Editing a nanobody against a DUF305 domain-containing protein

Methionine, with its flexible, greasy side chain, recurs along the helices and loops of the site considered here. The target is a DUF305 domain-containing protein from Hyphomicrobiales, and the binder is a nanobody of 119 residues. Every structure and binding effect described below is computed, not measured.

Target sequence: MMRLALTAGLAASMMTAAFAQPAPKPQMGDNMPMKMMMPEASDSASTKEYKASMMRMMQAIPSKFTGDADVDFMMQMKAHHQGAINMAKVALANGKDPAVKKLANEIVSAQEKEIETIDQWLKTKGK

Starting nanobody: QLQLVESGGGLVQPGGSLRLSCEASGFISSIIAFYWYRQAPGKQRELVAFILTNGNNGYADSVKGRFTISRDNAKNTVYLQMNSLRPEDTAIYYCVTMVYGGRSVEPYWGKGTPVTVSS

Predicted complex (target, then binder):
């Protein structure tokens, strides 16, 4: 959910009635997601595999934007889809709940097809 | 065997600069990220900077604007340029790499290189 974040002013003049208190200090996860992906000795097998899937996604995300909104969407979305597929495969390999496994299977199938669509579109752009 | 060798640490006055190096050798084809961690006496290890093999990088707030991480792919070496050094930057600095190991990632830690910032 998007946080309603209006900068708080303490000026004596009433510029707006929407001045908010200063936001809390950033959480560790907000600033350094790569820090959270470091494997720990106490991690379960599934946690290690989820961390690996997130690292693979971060590596696949293009480091630069082209400035073309359509190309950037397709390139970024492909990386996110591959990340979701990898995560779903971890859930299929490690999870026990049939409803979760059903959703994970649906995610793999649908997003593999969407990646094919993305790849075909990118080819038409020389990408 | 993947091996990490840090170098470039030493004694420097406040406001000075040092450049740390971390050379990776051995089985390096699955490396996806390099990290610099540091540990001051009596403190927990803390992340300083990271760089992915695709170039994405980031820094802890305490070092932003003063430290720069960079990578030389041809030499499999990562650098940490440390400028405007402060006494609170005194620590042992560790190079850490993340590699794919089948279905998981595995961290490999260097032995560390000490940095002392003191007049």
């Amino acid at each position: 959910m998007m946080r309603l974040a209006l900068t708080a002013g303490l000026a004596a003049s009433m510029m707006t009635a929407a001045f908010a208190q200063p936001a809390p200090k950033p959480q560790m996860g907000d600033n350094m997601p790569m820090k959270m992906m470091m494997p720990e000795a106490s991690d379960s097998a599934s946690t290690k595999e989820y961390k690996a899937s997130m690292m693979r996604m971060m590596q696949a995300i293009p480091s630069k934007f082209t400035g073309d909104a359509d190309v950037d969407f397709m390139m970024q979305m492909k990386a996110h889809h591959q990340g979701a597929i990898n995560m779903a495969k971890v859930a299929l390999a490690n999870g026990k709940d049939p409803a979760v496994k059903k959703l994970a299977n649906e995610i793999v199938s649908a997003q593999e097809k969407e990646i094919e669509t993305i790849d075909q579109w990118l080819k038409t752009k020389g990408k | 065997q993947l091996q990490l060798v840090e170098s470039g640490g030493g004694l420097v006055q406040p406001g000075g600069s040092l450049r740390l190096s971390c050379e990776a050798s051995g089985f390096i084809s699955s490396i996806i990220a390099f990290y610099w961690y540091r540990q001051a006496p009596g403190k927990q290890r803390e992340l300083v900077a990271f760089i992915l093999t695709n170039g994405n990088n980031g820094y802890a707030d305490s070092v932003k604007g003063r430290f720069t991480i960079s990578r030389d792919n041809a030499k499999n070496t990562v650098y940490l340029q440390m400028n405007s050094l402060r006494p609170e930057d005194t620590a042992i600095y560790y190079c850490v790499t993340m590699v794919y190991g089948g279905r998981s990632v595995e961290p490999y830690w260097g032995k560390g290189t000490p940095v002392t910032v003191s007049s």

Numbering runs sequentially along each chain and follows no antibody scheme. Each round edits the parent, meaning the best nanobody so far.

Round 1. N54L and N56H replace two CDR2 asparagines, whose contacts are unknown because the starting design cannot be placed reliably on the target. Predicted binding deteriorates versus the parent. The variant has no dependable pose either, so contacts cannot explain the loss, and both edits are dropped.

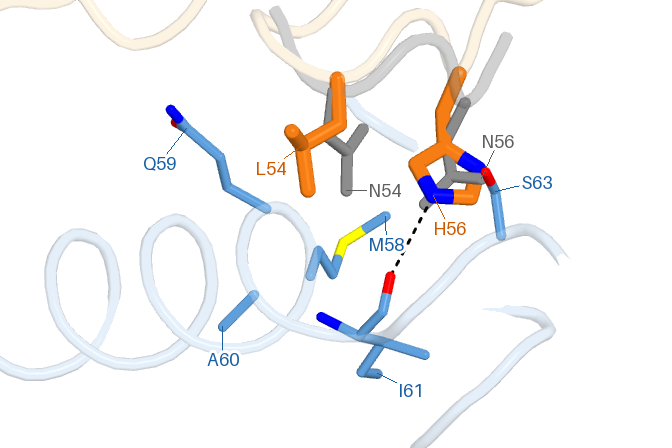
N54L and N56H with target M58, Q59, I61 and S63, showing old side chains in gray, new ones in orange and target residues in blue. Each close-up shows one of several predicted models, with close polar atoms joined by dashes; the text follows the consensus of the predictions, so the two can differ.

Round 2. I32S and A33R change two nonpolar CDR1 residues with no known partners. Once they are made, the binder is expected to grip more loosely than the parent, which stays. The pose remains uncertain; lost hydrophobic surface or the bulky new charge could be responsible.

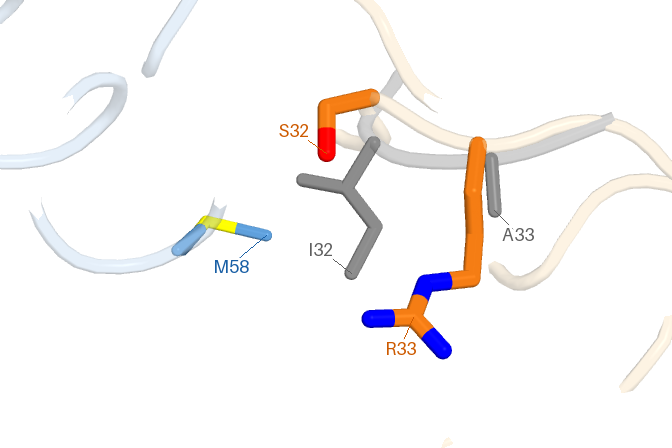
I32S and A33R with target M58, the parent overlaid on the new pose.

Round 3. N54H alone puts an imidazole ring in place of the CDR2 amide. With it, the binder is predicted to hold the target less firmly. No trustworthy structure shows why, and the asparagine is retained.

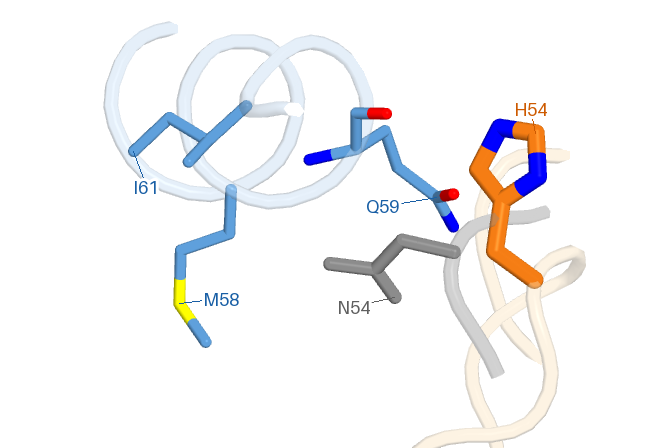
N54H with target M58, Q59 and I61.

Round 4. V96P and V105Y replace two CDR3 valines whose contacts are likewise unknown. Relative to the parent, they make a poorer predicted binder and are set aside. Placement is still unresolved, though proline might distort the base of the loop, or tyrosine might be too large.

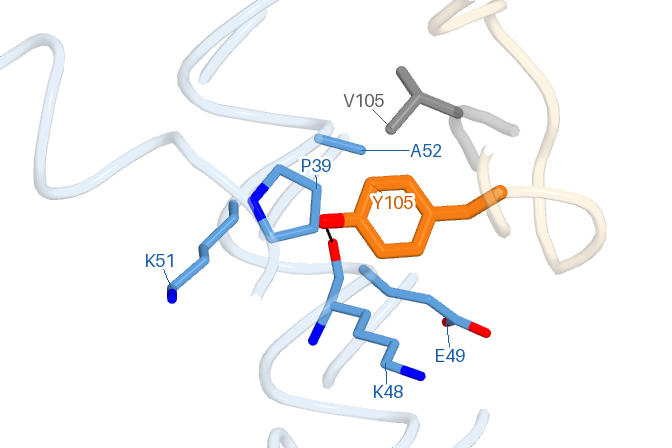
V105Y with target P39, K48, E49 and A52, the parent overlaid on the new pose.

Round 5. N54Y puts a large aromatic side chain into CDR2. What it does is reduce predicted binding, again without a reliable pose. The parent stands, and two single edits now suggest that this position prefers asparagine to a ring.

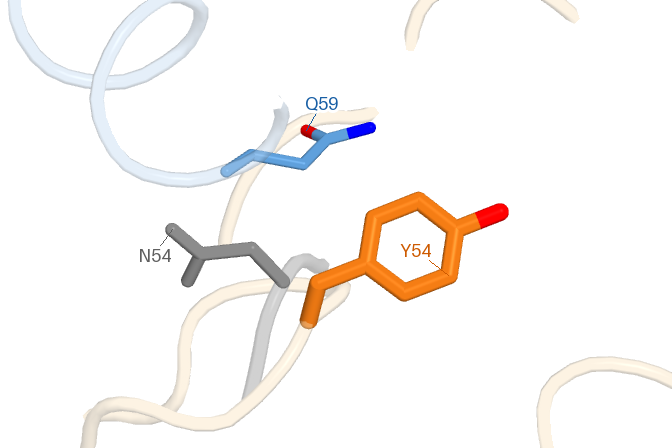
N54Y with target Q59, the parent superimposed on the new pose.

Round 6. F50I and N54H remove one CDR2 ring and add another: computed binding weakens versus the parent. Neither is kept, and no contacts can be assigned. Since N54H is unfavorable alone, the round says little about F50I.

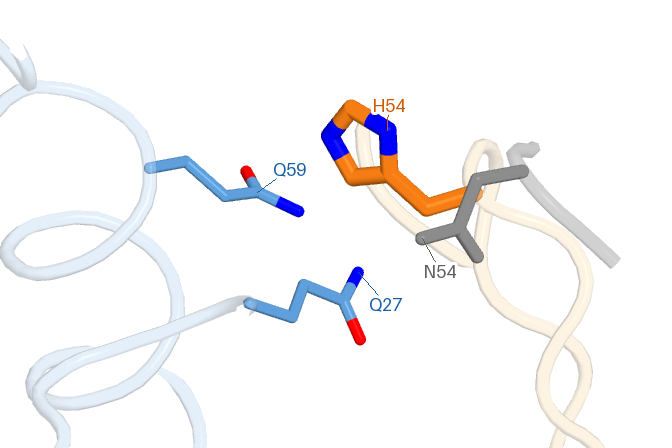
N54H with target Q27 and Q59, the parent overlaid on the new pose.

Round 7. Y100W enlarges a CDR3 aromatic residue, and R103E reverses a charge in the same loop. Once both are made, the modelled grip is looser than that of the parent, which is retained. Neither design settles into a clear pose, so the cause stays open.

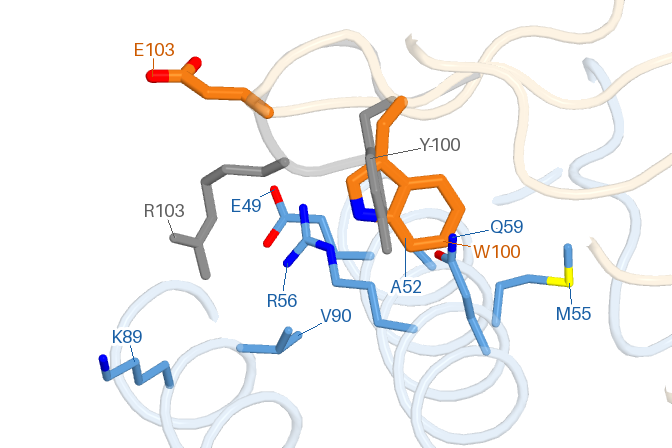
Y100W and R103E with target E49, A52, M55 and R56.

Round 8. I32P puts proline into CDR1, while R103H shortens the CDR3 arginine and largely removes its charge. With these edits, the binder is predicted to hold about as firmly, and the parent stays. A tie between two uncertainly placed designs is weak evidence that either position is tolerant.

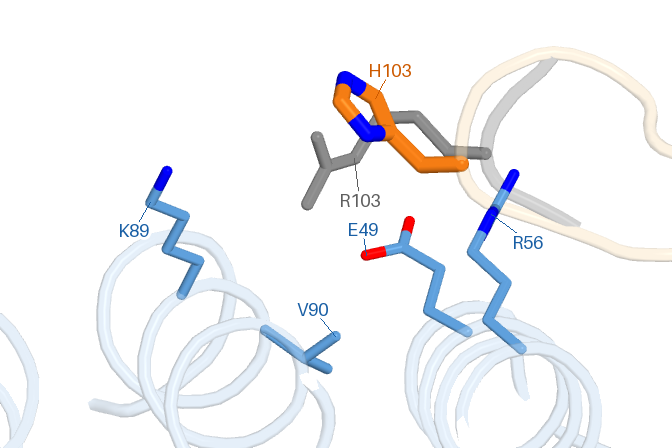
R103H with target E49, R56, K89 and V90.

Round 9. N56L in CDR2 and S104I in CDR3 turn small polar residues with no established contacts into hydrophobic ones. They make a better predicted binder, which becomes the parent, and its pose is clear enough to read. I104 rests against target K48 and E49, while L56 grazes target M58. Covering the carbon stems of those charged side chains may help, although neither edit is tested alone.

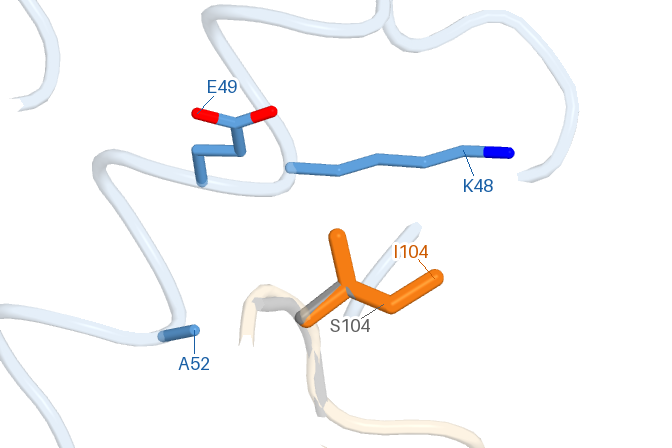
S104I with target K48, E49 and A52.

Round 10. M98I and P107V alter CDR3, where both old residues lie against target M38 and P39, and M98 also reaches target M55. Their effect is to reduce predicted binding sharply, and they are discarded. The pose becomes unreliable again, perhaps because branched side chains cannot reproduce methionine's reach or proline's hold on the loop shape.

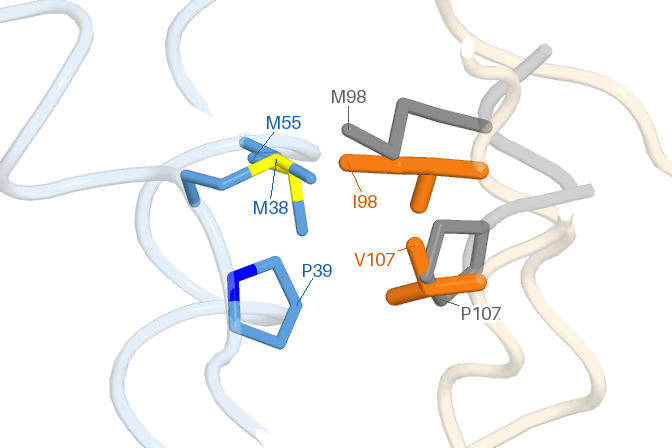
M98I and P107V with target M38, P39 and M55.

Round 11. L52F enlarges a CDR2 leucine that sits against target M58 and Q59: predicted binding improves greatly over the parent. F52 keeps those partners and adds target M34 and M55. Elsewhere, binder L47 now meets target N31, and binder Y100 hydrogen bonds to target R56. The ring probably fills space among the methionines, whose sulfur-bearing chains pack well against aromatic groups. The edit is carried forward.

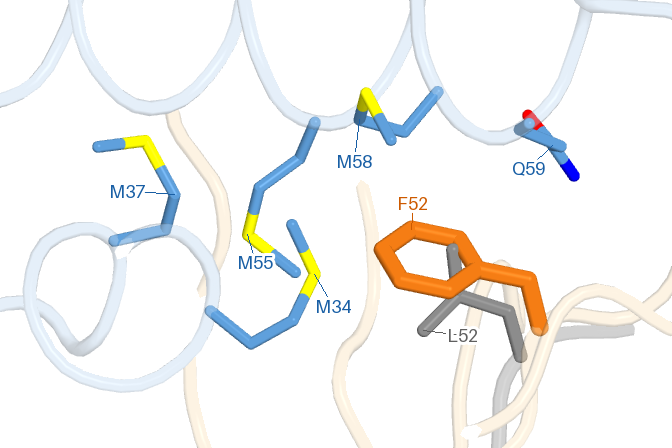
L52F with target M34, M37, M55, M58 and Q59.

Round 12. L56H replaces a leucine touching target M58, and I104V trims the residue lying on target K48 and E49. Once they are made, the binder is expected to grip more tightly, and it becomes the parent. V104 keeps the same partners. H56 contacts target M58, I61 and S63 and hydrogen bonds to the backbone of the first two. Those bonds, where a helix gives way to a loop, plausibly help, but the edits are not separated. Histidine also appears here in round 1, where N54L or the different parent may mask its value.

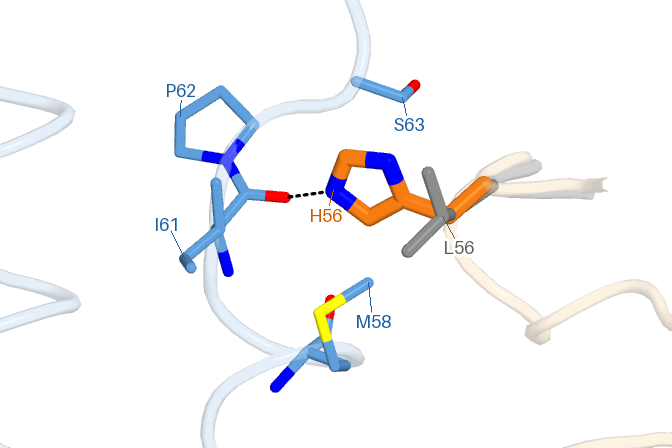
L56H with target M58, I61, P62 and S63.

Round 13. R103S replaces an arginine that forms a salt bridge with target E49, and V105F enlarges a valine seated on target A52 and M55. With both, the modelled hold is far less firm, so the parent stays. S103 only brushes target E49 and A52, while F105 adds target R56 to the valine's partners. Binder M98 gains target P39, but L47 loses its packing on target N31, as does Y100 on target A52. The missing charge pair, crowding by the ring, or both may be to blame.

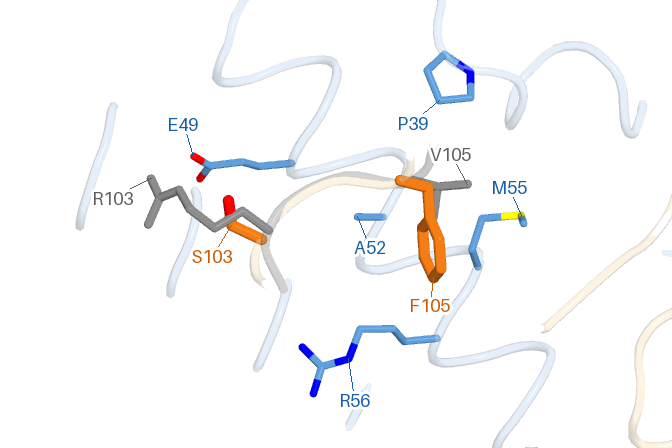
R103S and V105F with target E49, A52, M55 and R56.

Round 14. G55Y changes a CDR2 glycine that skims target S63, and R103G removes the side chain paired with target E49. Relative to the parent, they make a poorer predicted binder and are dropped. Y55 finds no stable partner, and G103 makes only glancing contacts, although binder M98 and V105 both gain target P39. Losing the salt bridge is again a plausible cost, but the tyrosine may contribute.

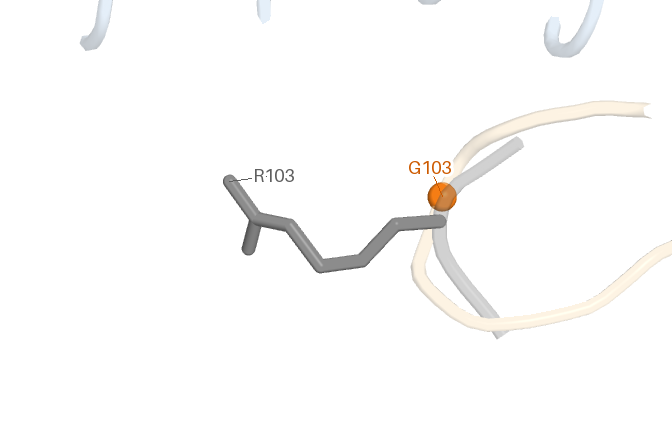
R103G, with the parent overlaid on the new pose.

Round 15. N54M replaces an asparagine that, in this parent, leans on target Q59 and hydrogen bonds to the backbone of target M58, Q59 and I61. What it does is cut predicted binding severely, so N54 stays. Only the bond from the residue's own backbone to target S63 survives, and binder Y35 loses target M34. Methionine cannot supply the amide's hydrogen bonds. A need for that compact polar fit could also explain the results with leucine, histidine and tyrosine.

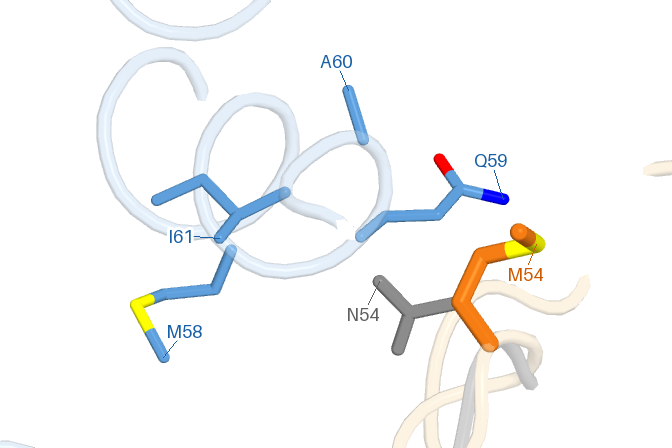
N54M with target M58, Q59, A60 and I61.

Round 16. I31L and G55L alter residues in faint contact with target Q59 and S63, respectively: computed binding deteriorates versus the parent, and neither is kept. L31 still only grazes target Q59, and L55 has no lasting partner. Contacts explain little here, though the CDR2 turn may need glycine's flexibility, which would also fit round 14.

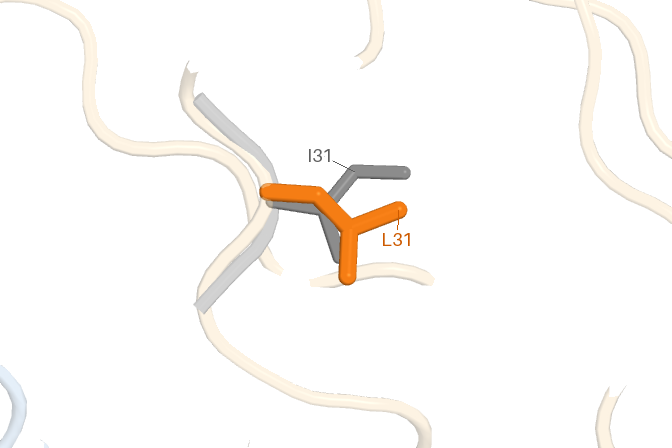
Close-up of I31L in the nanobody.

The best design overall comes from round 12. It differs from the start by L52F, N56H and S104V, ranks far above it in predicted binding, and has a confidently modelled interface.

Final nanobody: QLQLVESGGGLVQPGGSLRLSCEASGFISSIIAFYWYRQAPGKQRELVAFIFTNGHNGYADSVKGRFTISRDNAKNTVYLQMNSLRPEDTAIYYCVTMVYGGRVVEPYWGKGTPVTVSS

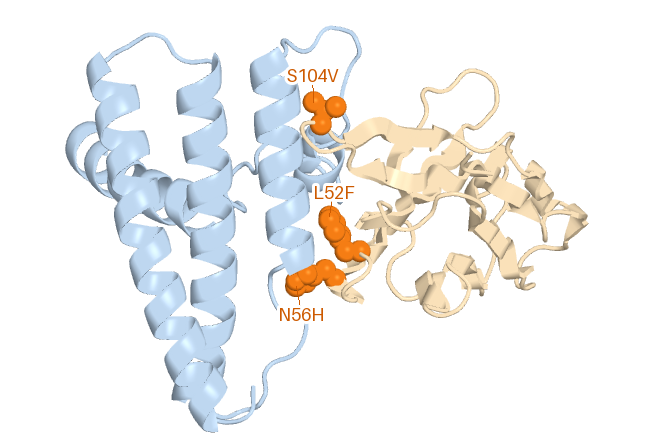
The final complex, with the target in pale blue, the binder in pale orange and side chains that differ from the start as orange spheres.

The predictions favor a binder that covers target M34, M38, M55 and M58 with aromatic and other hydrophobic side chains. Phenylalanine at binder position 52 has the clearest support, and binder I32, Y35, Y37, L47, F50, M98 and P107 complete that surface. Beside it, the target backbone from M58 to I61 calls for hydrogen bonding partners: asparagine at binder position 54 and, less certainly, histidine at 56. In CDR3, the favored arrangement puts Y100 against target R56, a positive R103 against target E49, and compact valines at 104 and 105 along the helix.

Above all, the predictions argue against replacing N54. They also discourage bulky residues at 55, aromatic rings at 105, removing the R103 salt bridge, and changing M98 and P107 together, though these cautions all rest on paired edits.